Designing a minibinder for an Acetobacter methyl-accepting chemotaxis protein

A lone phenylalanine supplies the only aromatic ring at our binding site, a largely helical surface of aliphatic, polar and charged side chains. The site belongs to a methyl-accepting chemotaxis protein from Acetobacter. What should a binder offer such a surface?

The target sequence, which may be just one domain of the protein: MSRKRRKRRAHAHTVVNASRNDAEQAGHVVRKAVDAMSRIDASSREISGIVGLINDVAFQTNILALNASVEAARAGDAGRGFAVVATEVRNLAHRSAEAVKEISTLITSSAGQVRDGVQSVQETGEALHRIVAQVEEISSLVSNIATAAQDQATSISELNLAMTSMEQTTQQNAAVAEQSAAASHNLATMATELQKLVSRFELGNTAGIANQVLPQLR

The starting binder, 70 residues forming two helices: SHETEVERIRRLRREFERAIGKELAEFAALLKQLEEAGGDEERSDRIVAQILPVFKREEDLIMDFLAKIT

Structure prediction before any mutation:
């Protein structure tokens, strides 16, 4: 009887289960993404340390070159040969400063993007937890609907039994109505016969009395 | 086995530190020799000539390292 309702209930249950499984799978992907972002963050911190190292090397080289420049000048014309070195040291300082600036900019941008990504992924994880809770609640409601459907089936069975009894009573009422109609017809017939009988006694009684009283008279 | 990016960067950093440390030590040793040469022009010229390749190797090491980590 309720085949279409049972199909809808089964489909709803299937959709709920699929939604729960999808949410659980999405949660796994979210955790993997957070792990990947943590690794990117660690790489960025290592590269930031390298910026400091390059600055240290450039500084040490500048100090050594300056000192060599001074000592070469003490040797007279040897200072002319060291002018090439001084130029190269200055070029190294400029190239190092440029490289540090570029790397710092990239690291700052990357760190910001990673933090924003981690935040977005964490917010997604929180939303997924809420979705899973809602899926569990829907599963509970589906179970309650199934119980209510069983109760309805029992009530319908009881109603069918009551309707069978009413059909029997209706048939009995029809039979009683037929008997009543027949009885009414018989009563009408008897009343008619009784009316005829009463009329006969009135006519006969009047005629008999009149004959006995008048004829006397000698 | 697959090396992580952090492991790669750390390895490259260690290699760079060893190589650049060697060159800085050579530079410092040549500077000490230059100080010891005093006013000896010919000796000082020879030592200065040896400093230029050391500095060139330093530049190459820095640029190679930066290329590998970017």
């Amino acid at each position: 009887m309720s085949r279409k309702r049972r199909k809808r209930r089964a489909h709803a249950h299937t959709v709920v289960n699929a939604s729960r499984n999808d949410a659980e799978q999405a949660g796994h992907v979210v955790r993997k993404a957070v792990d990947a972002m943590s690794r990117i963050d660690a790489s960025s911190r290592e590269i930031s340390g390298i910026v400091g190292l390059i600055n240290d090397v450039a500084f040490q080289t500048n100090i050594l070159a300056l000192n060599a420049s001074v000592e070469a000048a003490r040797a007279g014309d040897a200072g002319r040969g060291f002018a090439v070195v001084a130029t190269e040291v200055r070029n190294l300082a400029h190239r190092s400063a440029e490289a540090v600036k570029e790397i710092s900019t990239l690291i700052t941008s990357s760190a910001g993007q990673v933090r924003d990504g981690v935040q977005s992924v964490q917010e997604t994880g929180e939303a997924l937890h809420r979705i899973v809770a809602q899926v569990e609640e829907i599963s509970s409601l589906v179970s309650n609907i199934a119980t209510a459907a069983q109760d309805q089936a029992t009530s319908i069975s009881e109603l069918n039994l009551a309707m069978t009894s009413m059909e029997q009573t209706t048939q009995q009422n029809a039979a009683v109505a037929e008997q009543s109609a027949a009885a009414s017809h018989n009563l009408a017939t008897m009343a008619t016969e009784l009316q005829k009988l009463v009329s006969r006694f009135e006519l006969g009684n009047t005629a008999g009395i009149a004959n006995q009283v008048l004829p006397q008279l000698r | 086995s697959h090396e992580t990016e952090v492991e790669r960067i750390r390895r490259l950093r260690r290699e760079f530190e060893r190589a650049i440390g060697k060159e800085l030590a050579e530079f410092a040793a040549l500077l000490k020799q230059l100080e010891e040469a005093g006013g000896d022009e010919e000796r000082s010229d020879r030592i200065v000539a040896q400093i230029l390749p050391v500095f060139k190797r330093e530049e190459d090491l820095i640029m190679d390292f930066l290329a590998k980590i970017t």

Every complex here is a computed model, and every binding outcome is a prediction drawn from such models, not a measurement. Each candidate carries mutations in the binder and is compared with the parent sequence, the best design up to that point.

Candidate 1. Binder I51, in helix 2, rests against that phenylalanine, target F82. Can you say whether I51->S raises binding? Prediction: It does, and this becomes the parent sequence. Serine still touches target F82, while binder F27 gains contact with target F82 and V85 and a few other contacts fall away. Perhaps the smaller side chain leaves room for the helices to settle differently around the target's ring.

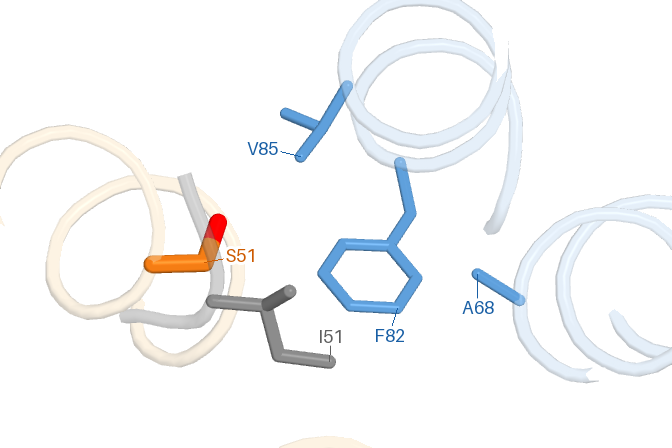
I51->S beside target A68, F82 and V85, with the old side chain gray, the new one orange and target residues blue. These views use one predicted model apiece and draw its polar contacts as dashes; the text goes by what most predictions agree on, which may be fewer bonds.

Candidate 2. Binder E41, in helix 2, touches target A78. Does E41->D improve binding, or is it a liability? Prediction: It's a liability, so the parent sequence stands. Aspartate keeps both the charge and the contact on a shorter side chain. Binder F27 loses target F82, but nothing at the mutated position clearly explains the decline.

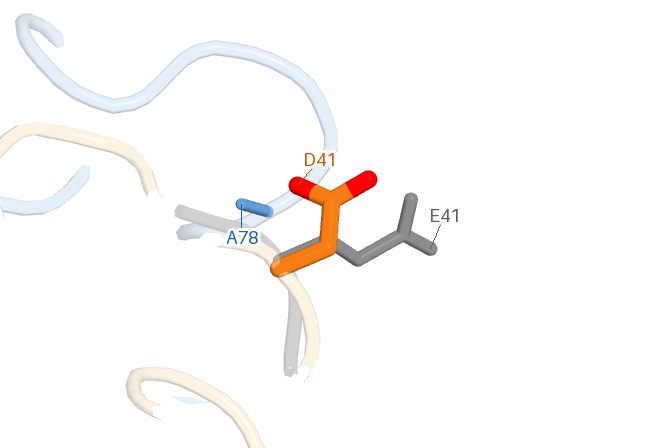
E41->D beside target A78.

Candidate 3. Binder E35, in helix 1, lies against target E71, acid beside acid, and binder E41 touches target A78. Is the E35->I/E41->D variant worse at binding than the parent sequence? Prediction: Yes, worse, and it is set aside. Isoleucine meets target E71 and F82, aspartate only grazes target R80, and binder F27 again loses target F82. Since E41->D alone hurts this parent, the isoleucine need not be to blame.

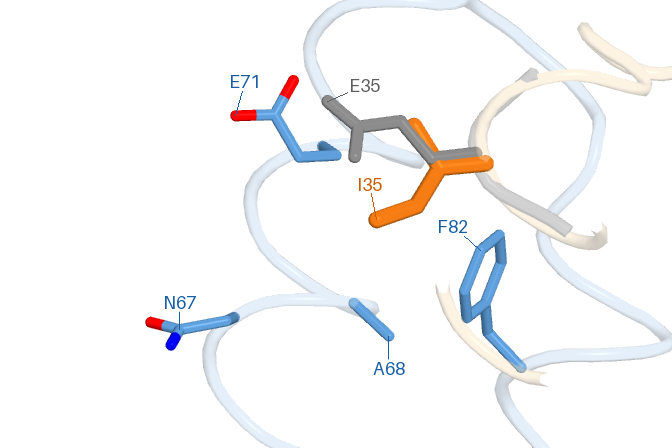
E35->I among target N67, A68, E71 and F82, with the old binder laid onto the new pose.

Candidate 4. Binder E35 still faces the like charge of target E71, and binder F65, late in helix 2, covers target I50 and I54. Would you say E35->I/F65->L raises binding? Prediction: It does, and both mutations enter the parent sequence. Each new side chain keeps its predecessor's partners, and binder L66 gains target A99. Removing charge repulsion may help, as may fitting leucine against the target's isoleucines, but we cannot divide the credit.

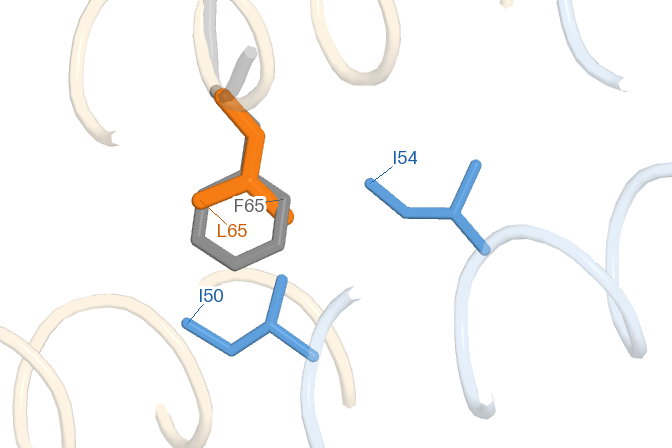
F65->L beside target I50 and I54.

Candidate 5. Binder E59, in helix 2, leans on target L92 and forms a salt bridge with target R95. Does E59->W improve binding, or is it a liability? Prediction: It's a severe liability, and glutamate stays. Tryptophan still reaches target L92 but offers the arginine no negative charge. The lost salt bridge is the likely cost, possibly compounded as binder F27 parts from target V85 and V89.

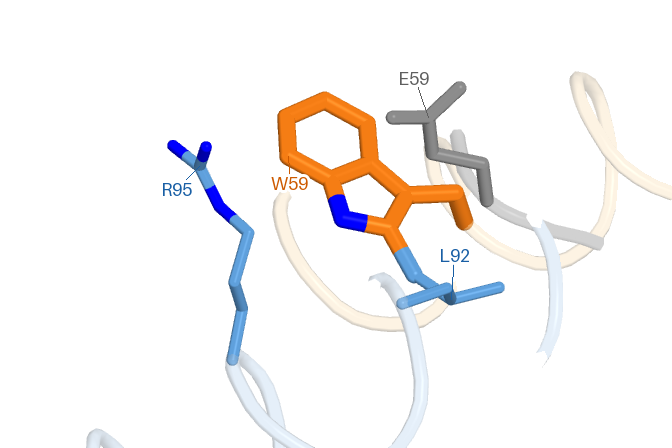
E59->W beside target L92 and R95.

Candidate 6. Binder L52, in helix 2, just brushes target V85, while binder E59 engages target L92 and R95. Does L52->Y/E59->I bind worse than the parent sequence? Prediction: Yes, far worse, so neither mutation is kept. Tyrosine makes fuller contact with target V85 and isoleucine retains target L92, but the salt bridge disappears again. That shared loss suggests the charge matters, although the tyrosine may carry its own cost.

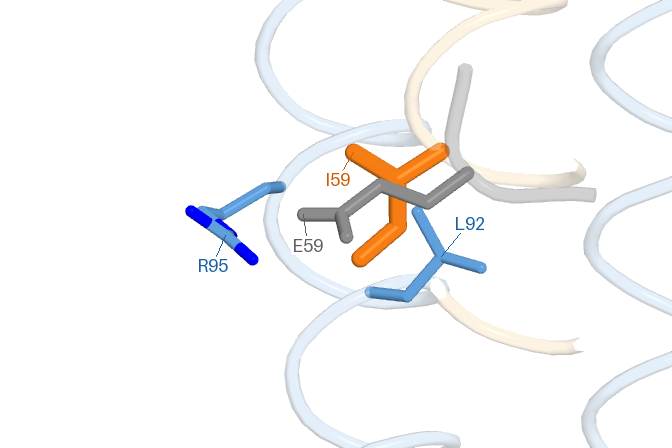
E59->I beside target L92 and R95.

Candidate 7. Binder L34, in helix 1, sits against target F82. Can you say whether L34->S raises binding? Prediction: It doesn't; binding is flat, and the parent sequence is unchanged. Serine still touches the ring, so a large hydrophobic side chain seems unnecessary at this position.

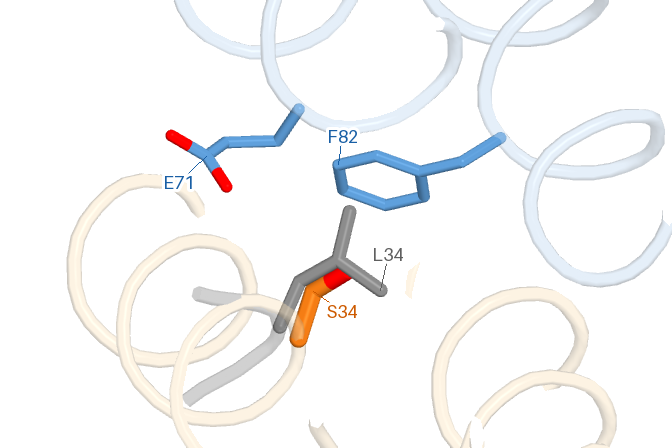
L34->S near target E71 and F82.

Candidate 8. Binder F55, midway along helix 2, contacts target E88, V89 and L92. Is F55->L an improvement or a liability? Prediction: It improves binding and joins the parent sequence. Leucine keeps target E88 and V89 but lets go of L92. Helix 1 trades some contacts for others, with binder F27 gaining target T61 and binder A28 and L31 gaining target L64. Removing a broad, rigid ring may let the neighboring helix seat better.

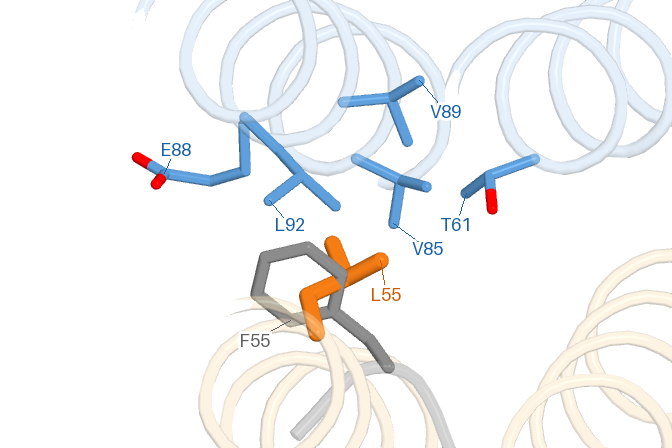
F55->L among target T61, V85, E88, V89 and L92.

Candidate 9. In the present parent sequence, binder E41 only skims target R80. Does E41->D bind worse than this parent? Prediction: No, they're comparable, and glutamate remains. Aspartate skims the same arginine, and other contacts hold. The earlier penalty evidently depends on context, perhaps because that parent places this residue against target A78.

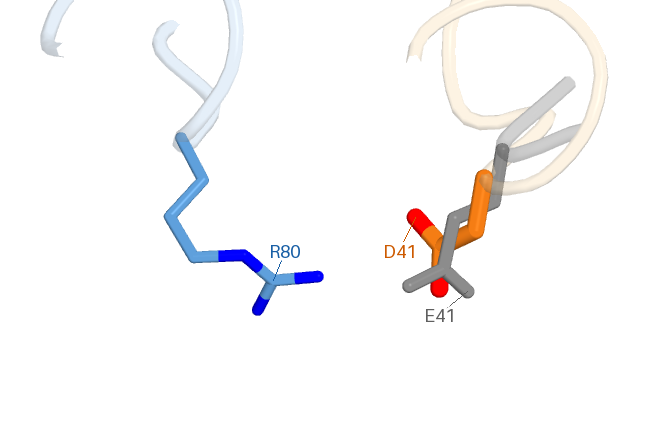
E41->D near target R80.

Candidate 10. Early in helix 1, binder I9 contacts target S43, E46 and I47, while binder L12 has no lasting partner on the target. Would you say I9->L/L12->E raises binding? Prediction: It doesn't; binding is level, and we keep the parent. Leucine holds the same partners and adds target I50, while binder V6 loses target S43. The glutamate stays off the interface, which probably explains why its charge is tolerated.

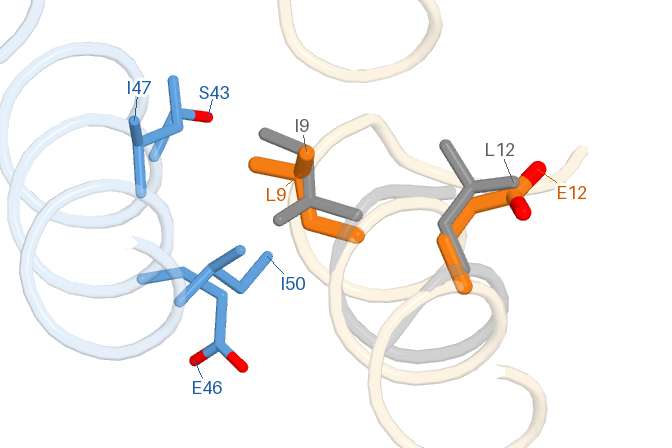
I9->L/L12->E with target S43, E46, I47 and I50.

Candidate 11. Binder L66, near the end of helix 2, nestles among target I54, A99, V100 and I103. Does L66->A improve binding, or is it a liability? Prediction: Neither; it's neutral and is not carried forward. Alanine scarcely reaches target A99 and I103, and binder T70 loses target I103, though binder I62 gains target S96. The contacts do not explain why so much packing is dispensable.

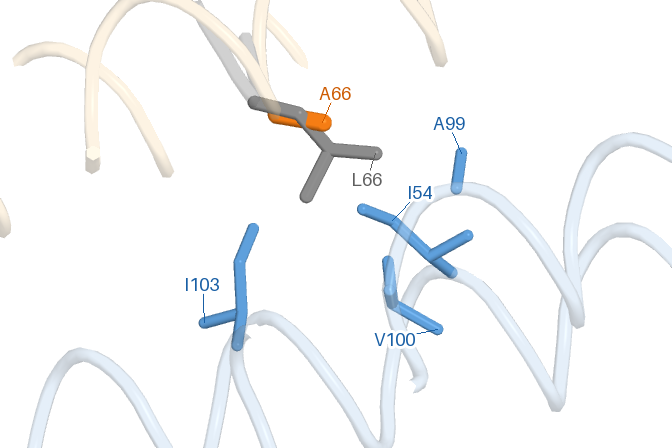
L66->A among target I54, A99, V100 and I103.

Candidate 12. Binder L31, in helix 1, lies on target L64 and A68, and binder L55 meets target E88 and V89. Is L31->Y/L55->F worse at binding than the parent sequence? Prediction: Yes, far worse, and both leucines stay. Tyrosine touches target N67 and A68, leaving L64, while phenylalanine meets target T61 and V89. Binder F27 loses target V85 and V89. Undoing the favorable change at binder position 55 probably contributes, and the tyrosine's bulk may add to the damage.

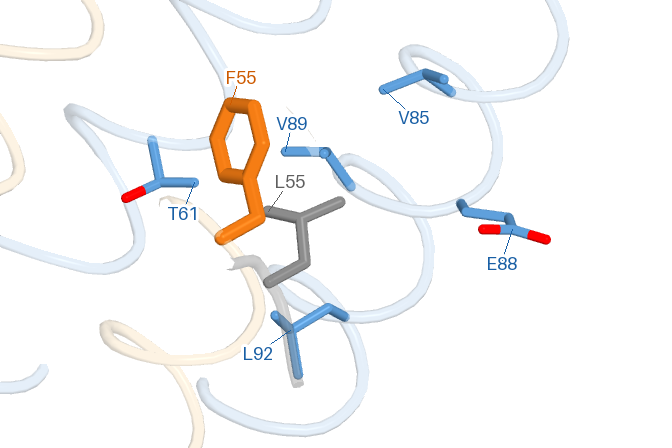
L55->F among target T61, V85, E88, V89 and L92.

Candidate 13. Binder E5, at the start of helix 1, lightly brushes target S43, as binder E41 does target R80. Can you say whether E5->R/E41->D raises binding? Prediction: It doesn't; binding is about the same, and the parent stands. Arginine settles against target S43, while aspartate has no steady partner. Both positions seem too peripheral to matter much in this parent.

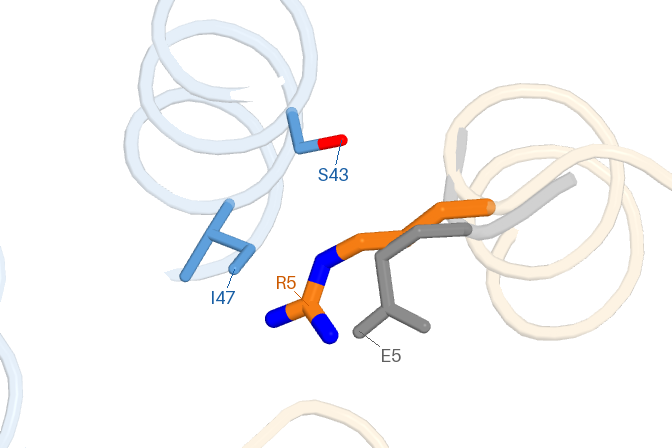
E5->R near target S43 and I47.

Candidate 14. In helix 1, binder L24 touches target T61 and binder A28 touches target L64. Does L24->Q/A28->S help binding or hinder it? Prediction: Neither, so the parent sequence remains. Glutamine forms hydrogen bonds to target T61 and the backbone of target V57, and serine keeps target L64. Polar groups must shed water to enter an interface, so the new bonds may merely repay that cost.

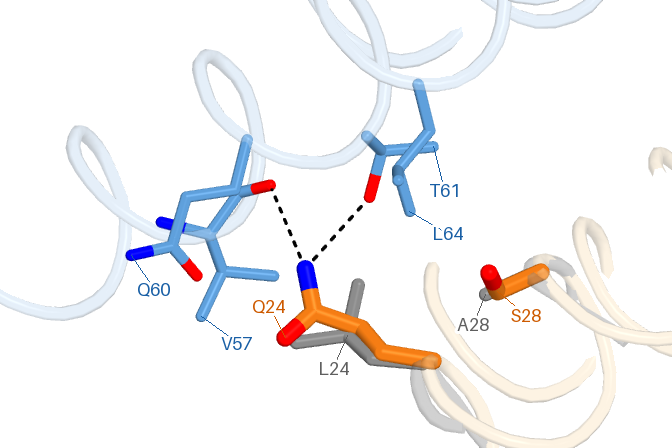
L24->Q/A28->S beside target V57, Q60, T61 and L64.

Candidate 15. Binder E58, in helix 2, makes a hydrogen bond to target T61. Is the E58->I variant a poorer binder than the parent sequence? Prediction: No, they're comparable, and the mutation is left behind. Isoleucine gives up the bond and leans on target L92, plausibly exchanging a polar contact for a hydrophobic one of similar worth.

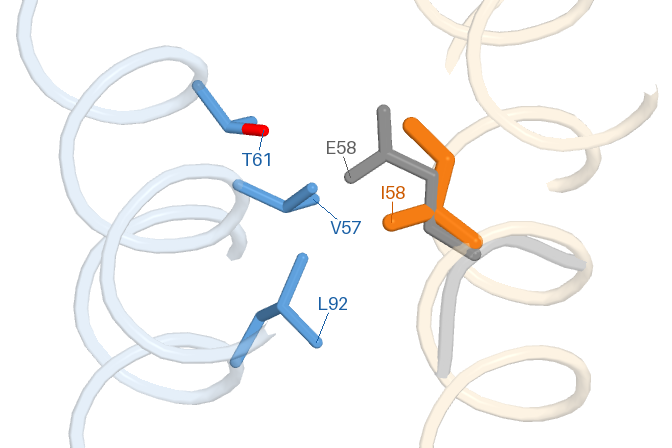
E58->I near target V57, T61 and L92.

Candidate 16. Return to binder L55, lying against target E88 and V89. Would you say L55->R raises binding? Prediction: It doesn't; binding is flat, and leucine stays. Arginine keeps both partners and forms a salt bridge with target E88, but it also approaches the positive charge of target R95. Attraction and repulsion may cancel, while its flexible stem stands in for leucine.

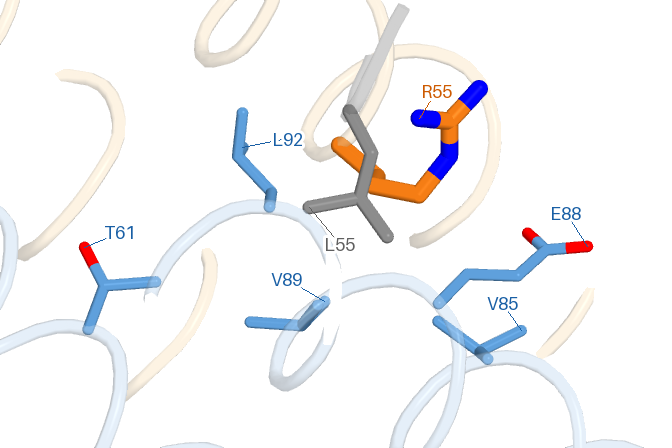
L55->R among target T61, V85, E88, V89 and L92.

Candidate 17. Binder A28 touches target L64, and binder L31 spans target L64 and A68. Does A28->F/L31->N improve binding, or is it a liability? Prediction: It's a major liability, and the parent sequence holds. Phenylalanine keeps target L64, but asparagine makes only glancing contact with target L64, N67 and A68. Binder I35 loses target A68 and F82, and binder F27 loses target V89. Crowding by the ring, loss of the leucine's nonpolar surface, or both could be responsible.

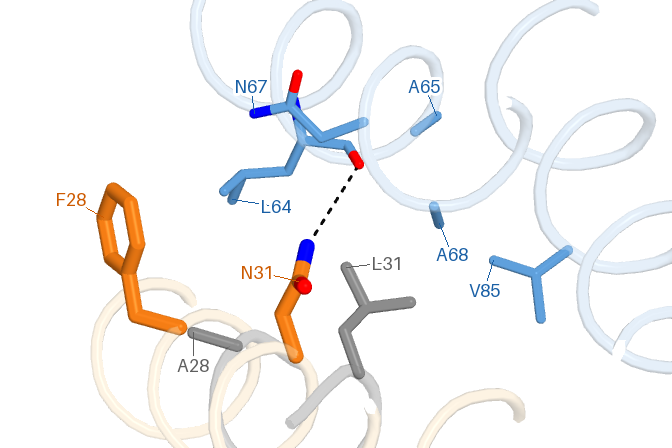
A28->F/L31->N among target L64, A65, N67, A68 and V85.

The best design overall is candidate 8, which carries E35->I/I51->S/F55->L/F65->L and is predicted to bind far better than the starting binder, with a confidently modeled interface.

Its sequence: SHETEVERIRRLRREFERAIGKELAEFAALLKQLIEAGGDEERSDRIVAQSLPVLKREEDLIMDLLAKIT

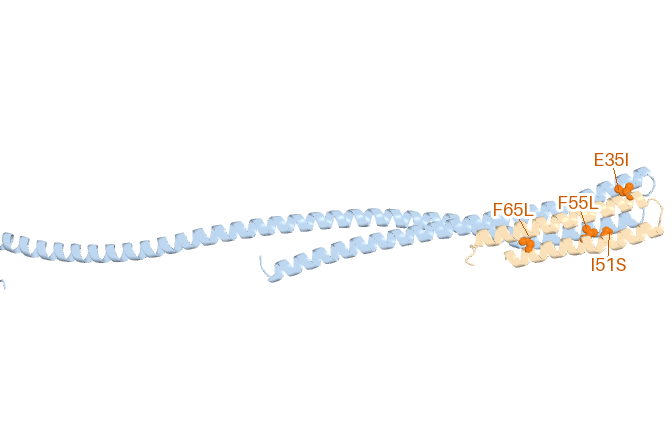
The whole final complex, with the target pale blue, the binder pale orange and side chains that differ from the start as orange spheres.

So what does this target want from a binder? The predictions favor a long, mostly hydrophobic face across both helices. Binder F16 and I20 cover target V57, binder F27 reaches target T61, L64, V85 and V89, and binder L31 lies on target L64 and A68. Every large predicted drop separates binder F27 from target V89, though F27 itself is never mutated. The favored designs have a small serine at binder position 51 and leucine at 55, where arginine does about as well. Isoleucine at 35, beside target E71, and leucine at 65, beside target I50, are favored as a pair.

Among charges, the predictions most clearly favor glutamate at binder position 59, opposite target R95. Binder positions 5, 9, 12, 24, 34, 58 and 66 tolerate the substitutions tried, and extra hydrogen bonds or salt bridges bring no automatic gain. The models argue against removing the acid at 59 or restoring phenylalanine at 55. Less certainly, since the evidence comes from paired mutations, they also argue against a bulky ring at 28 and against trading leucine at 31 for an aromatic or polar side chain.